Biochemist: The site on this Knr4/Smi1-like domain-containing protein from Halobacteria mixes exposed aromatic rings with many carboxylates. How does a nanobody cover the greasy part without stranding charges that would rather be in water?

Structural biologist: We can explore that, though only on a computer. Every structure and outcome here is predicted, and none comes from an assay.

Biochemist: The target sequence is: MTATDSSIGEQAVAHLVEHGYGPRSEIRGCTDEELDSLEEQFDLELPAAYRSCMRHIRADTNGFFRGSEFTYPAPKYQRQFAEDSLDEWEHLDFSFDHSDFVFRGLQGSAFWFFDTEAGADPPVYRYMEDEEPELVSDTFSEWLFDEIRKRGTNAGDE

The starting nanobody, numbered sequentially rather than by an antibody scheme, is: QVQLQESGGGLVQAGGSLRLSCAASGQLLSNYNMGWFRQAPGKEREFVALIRWSGGNTYYADSVQGRFTISRDNAETTVYLQMNSLKPEDTAVYYCAAIKGLSIFYVNENDYWGQGTQVTVSS

How do they meet?

Structural biologist: The binder's CDR2 faces a helical stretch of the target, with R52, N57 and Y59 reaching Q80, F81, D84, S85 and E88. In CDR3, L102 and I104 cover target P73, Y77 and F81. From the framework, F47 rests on target Y77 and D62 pairs with target K76. This design is the incumbent until a mutant outranks it.

Biochemist: Does G101->L in CDR3 compromise recognition of the target?

Structural biologist: Yes, predicted recognition suffers. The glycine only grazes target E69, F81, Q107 and G108. Leucine lies against Q107, while binder K100 loses that contact and binder L102 shifts its backbone hydrogen bond from target E69 to Q107. The loop may accommodate a side chain here only by rearranging.

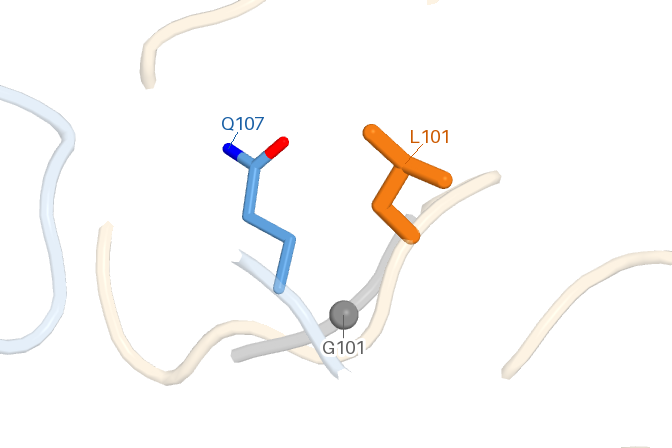
G101->L beside target Q107, with the old binder laid onto the new pose; close-ups show the old side chain gray, the new one orange and target residues blue. Each close-up shows one of several predicted models, with close polar atoms joined by dashes; some don't hold up in repeat predictions, and the text doesn't count them.

Biochemist: Suppose I claim that L102->R binds better than the incumbent. Do you agree?

Structural biologist: I disagree; it is predicted to bind far worse. This CDR3 leucine nestles against target E69, Y77, Q78 and F81, and with arginine no reliable binding arrangement emerges. Despite the nearby glutamate, I infer that a charge is too costly to bury among those rings.

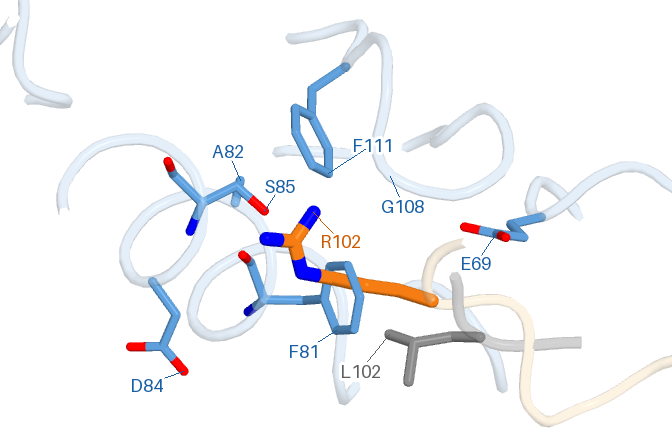
L102->R laid onto the earlier design's pose, near target E69, F81, D84 and S85.

Biochemist: Does binding get worse or better with Y106->F + N108->H, both in CDR3?

Structural biologist: Most likely neither, by the prediction. Tyrosine leans on target R66, whereas phenylalanine settles on G67 and S68. Histidine keeps the asparagine's contact with G67. Elsewhere, binder F105 gains target Y77 and binder N57 loses its hydrogen bond to target D84. The changes may cancel, and the incumbent stays.

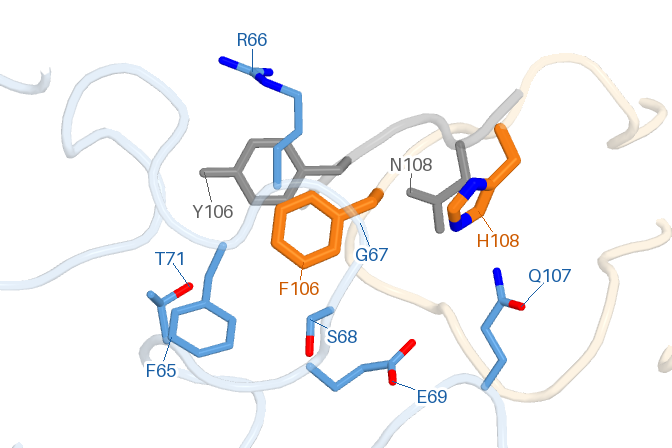
Y106->F + N108->H near target R66, G67 and S68.

Biochemist: How should I104->R rank against the incumbent?

Structural biologist: Far below it in predicted binding. The CDR3 isoleucine sits on target P73 and Y77, and the arginine mutant cannot be placed with confidence. A proline and an aromatic ring plausibly suit a compact hydrocarbon better than a long, charged side chain.

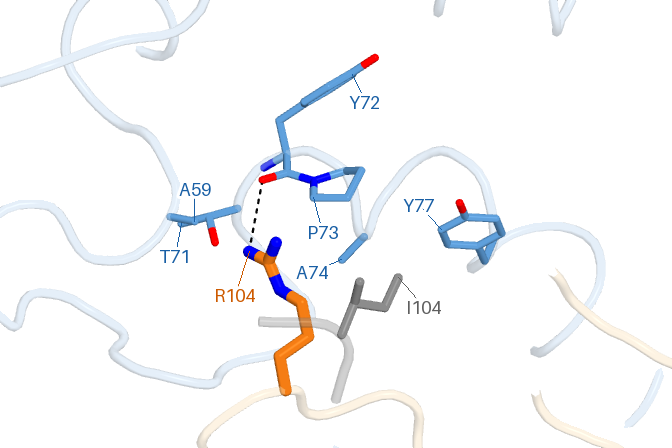
I104->R near target P73, A74 and Y77.

Biochemist: Where does G101->D stand?

Structural biologist: Behind the incumbent, as modelled. Aspartate goes beyond the glycine's glancing contacts to hydrogen-bond with target Q107, but binder R52 loses its packing on target F81 and D84, and binder N57 its bond to D84. The previous double mutant lost those too without a penalty, so they are an incomplete explanation. Since leucine also fails here, glycine's small size or flexibility may be what matters.

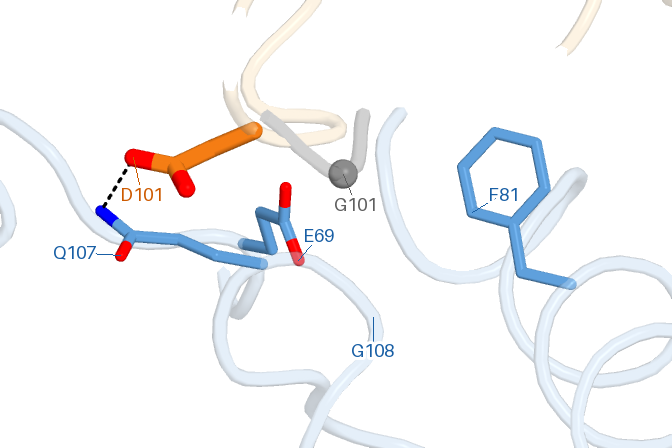
G101->D among target E69, F81, Q107 and G108.

Biochemist: Does Y59->F + G101->S compromise recognition?

Structural biologist: Yes, severely, according to the prediction. In CDR2, Y59 lies on target Q80 and F81 and hydrogen-bonds to D84. Phenylalanine keeps the ring without the hydroxyl, while serine adds a side chain at the CDR3 glycine. No trustworthy complex results, and either mutation could be responsible.

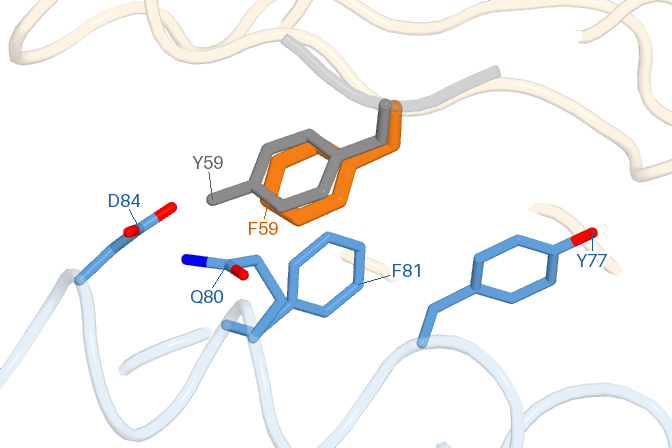
Y59->F near target Y77, Q80, F81 and D84.

Biochemist: My next claim is that G55->R beats the incumbent. Agree or disagree?

Structural biologist: Agree, it is predicted to bind better. This CDR2 glycine has no lasting contact with the target. Arginine hydrogen-bonds to the backbone of target D87 and lies along E88. It probably helps by extending the interface with a positive side chain at an acidic edge. G55->R is carried forward in the new incumbent.

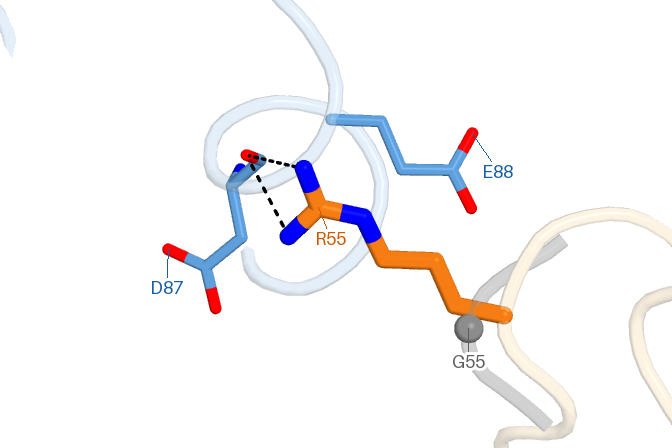
G55->R beside target D87 and E88.

Biochemist: Is binding worse or better with Y59->M + G101->N?

Structural biologist: Much worse, the prediction suggests, with no dependable docking. Methionine offers neither the tyrosine's ring for target Q80 and F81 nor its hydroxyl for D84. Asparagine meanwhile replaces the glycine that skims target Q107, so I cannot apportion the blame.

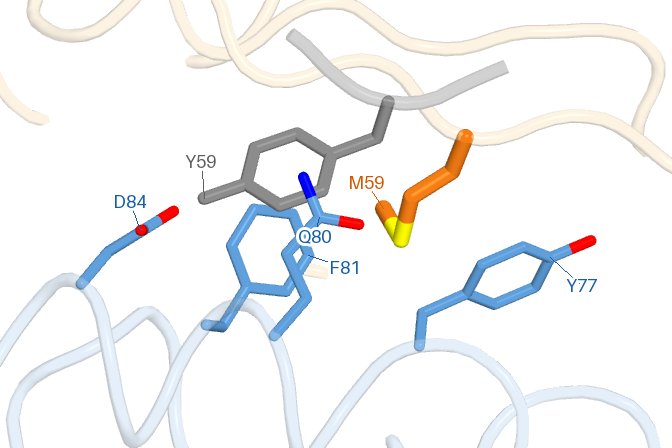
Y59->M near target Y77, Q80, F81 and D84.

Biochemist: How would you rank R55->N + Y59->D?

Structural biologist: Far below the incumbent in expected binding. The arginine's contacts with target D87 and E88 and the tyrosine's with Q80, F81 and D84 give way to an uncertain placement. Together these CDR2 mutations remove a positive charge and add a negative one opposite an acidic helix, so repulsion is a reasonable guess.

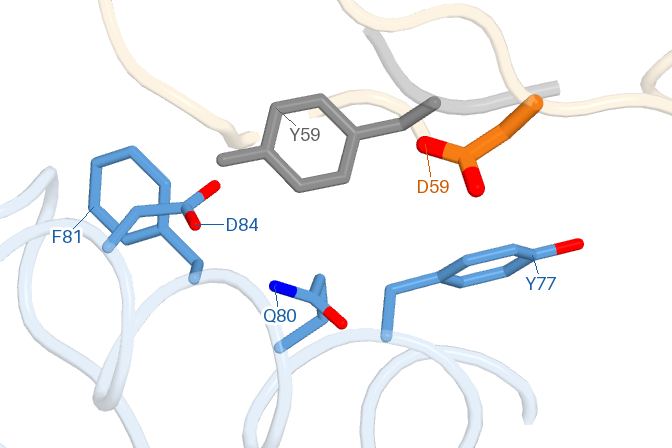
Y59->D near target Y77, Q80, F81 and D84.

Biochemist: Where does R55->G + K100->P stand relative to the incumbent?

Structural biologist: Behind it in the prediction. Glycine gives up the arginine's hydrogen bond to target D87 and only brushes E88. In CDR3, proline touches target Q107 as the lysine does. Undoing the earlier gain could be enough to explain this, leaving the proline's own effect unknown.

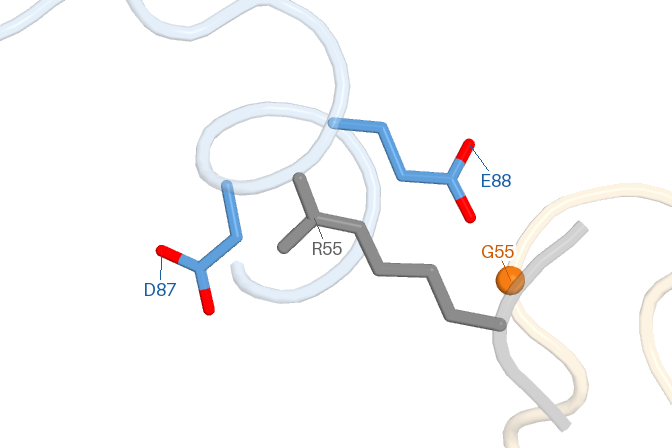
R55->G beside target D87 and E88.

Biochemist: With R55 in place, does L102->R compromise recognition?

Structural biologist: Yes, the predicted loss is again large. The leucine's fit against target E69, Y77, Q78 and F81 is replaced by no credible binding mode. Positive charge apparently helps at the acidic edge but not on this aromatic patch.

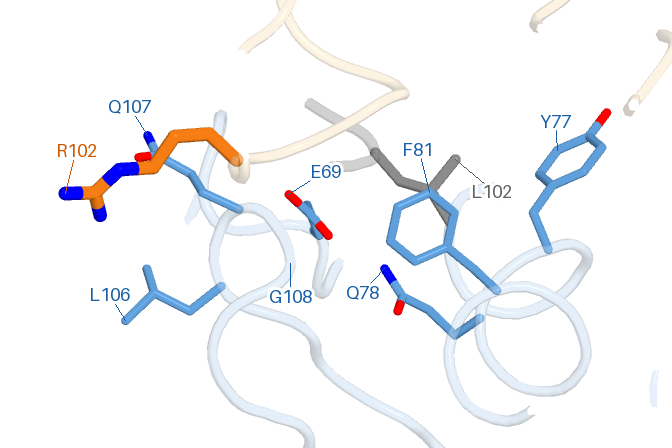
L102->R laid onto the earlier design's pose, near target E69, Y77, Q78 and F81.

Biochemist: I claim that N33->R + F105->W is a better binder than the incumbent. Do you agree?

Structural biologist: No, computed binding is far worse. In CDR1, arginine presses on target F81, which the asparagine hardly reaches. In CDR3, the phenylalanine covers target P73 and A74, but tryptophan lies on A59 and G67. Binder R52 gains salt bridges to target D84 and D87 yet loses its contact with F81 and its hydrogen bond to S85. Either larger residue might disturb the fit, and the new salt bridges do not compensate.

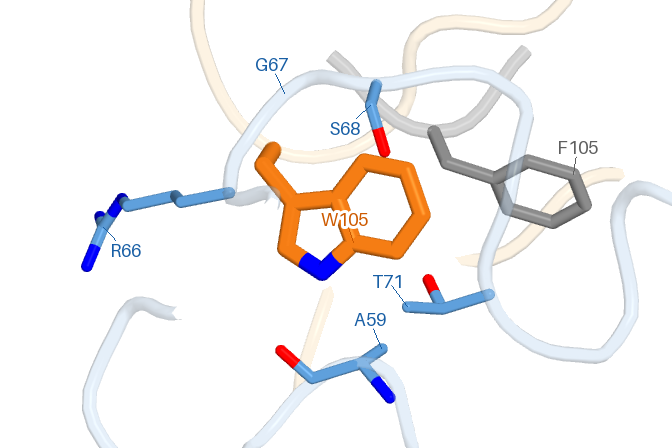
F105->W near target A59, R66 and G67, with the old binder laid onto the new pose.

Biochemist: Does Y59->N make binding worse or better?

Structural biologist: Worse, most likely, going by the prediction. Asparagine keeps the hydrogen bond to target D84 and still touches F81, but loses Q80. With this mutation alone, we see that the hydrogen bond is not sufficient. I infer that tyrosine serves best by supplying both a broad ring and a donor, which no replacement here does.

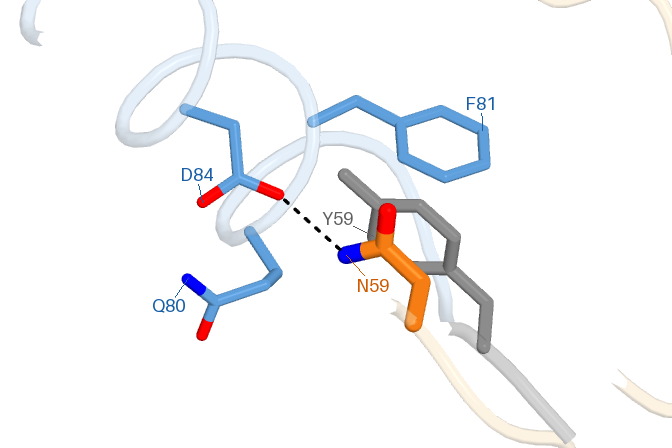
Y59->N near target Q80, F81 and D84.

Biochemist: How should S54->K + V107->Y be ranked?

Structural biologist: Above the incumbent in predicted binding. The CDR2 serine hydrogen-bonds to target E88; lysine bonds to that residue's backbone and packs against it. Binder R55 also settles onto target D87. At CDR3 position 107, neither valine nor tyrosine holds a steady contact. Added positive charge near the acids is an attractive explanation, but neither mutation is tested alone. Both enter the new incumbent.

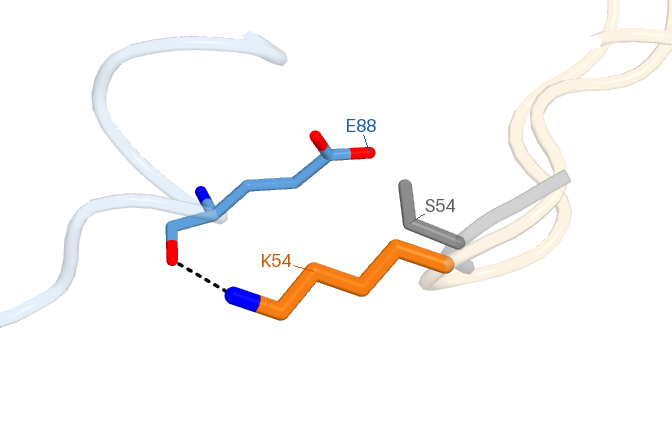
S54->K beside target E88.

Biochemist: Where does K54->S + R55->G stand?

Structural biologist: Behind the incumbent, as computed. The lysine's hold on target E88 goes, as do the arginine's salt bridges to D87 and E90. Serine and glycine scarcely reach E88. Binder Y107 is still present, so this supports a contribution from the basic CDR2 pair.

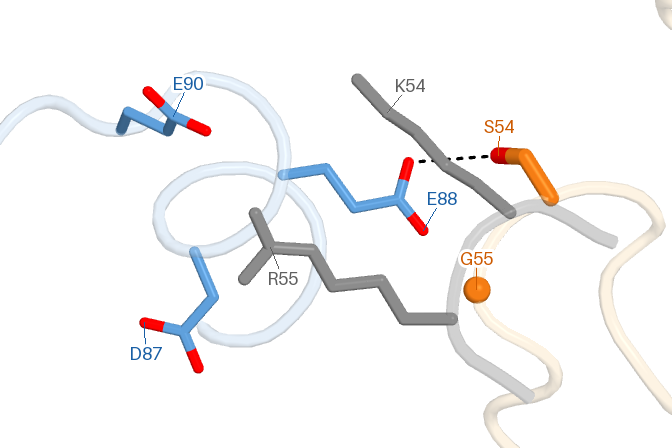
K54->S + R55->G near target D87, E88 and E90.

Biochemist: Does I99->L + Y106->P in CDR3 compromise recognition?

Structural biologist: No, predicted recognition improves. Neither residue at 99 touches the target consistently, and proline trades the tyrosine's packing on target G67 and S68 for a faint contact with Q107. Elsewhere, binder L102 gains a backbone hydrogen bond to target Q107, and binder R52 packs against target S85 and E88. The mutated residues' contacts do not explain the gain; one or both may favor a useful loop shape. Both are kept.

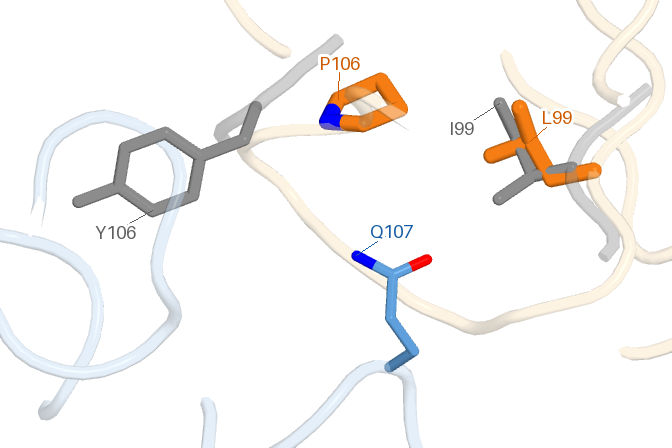
I99->L + Y106->P near target Q107, with the old binder laid onto the new pose.

Biochemist: Which design comes out best overall?

Structural biologist: That one, carrying S54->K + G55->R + I99->L + Y106->P + V107->Y. It is predicted to bind far better than the start, with a confidently modelled interface.

Its sequence is: QVQLQESGGGLVQAGGSLRLSCAASGQLLSNYNMGWFRQAPGKEREFVALIRWKRGNTYYADSVQGRFTISRDNAETTVYLQMNSLKPEDTAVYYCAALKGLSIFPYNENDYWGQGTQVTVSS

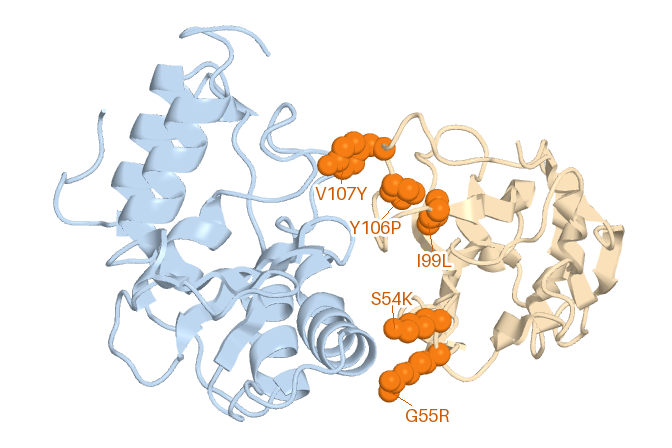
The final complex, with the target pale blue, the binder pale orange and the side chains that differ from the start as orange spheres.

Biochemist: So what does this target want from a binder?

Structural biologist: The predictions favor a hydrophobic center with a basic edge. Binder L102 and I104 cover target F81, Y77 and P73, supported by F47 and F105, while the backbone of L102 bonds to target Q107 and G108. Binder Y59 supplies a ring for target Q80 and F81 and a hydroxyl for D84. Binder R52, K54 and R55 offer long, positive side chains to the acidic stretch from target D84 to E90, and framework D62 pairs with target K76.

They favor keeping glycine at binder position 101 and tyrosine at 59, and avoiding arginine at 102 or 104, short neutral residues in place of the basic pair at 54 and 55, and the combination of bulkier residues at 33 and 105.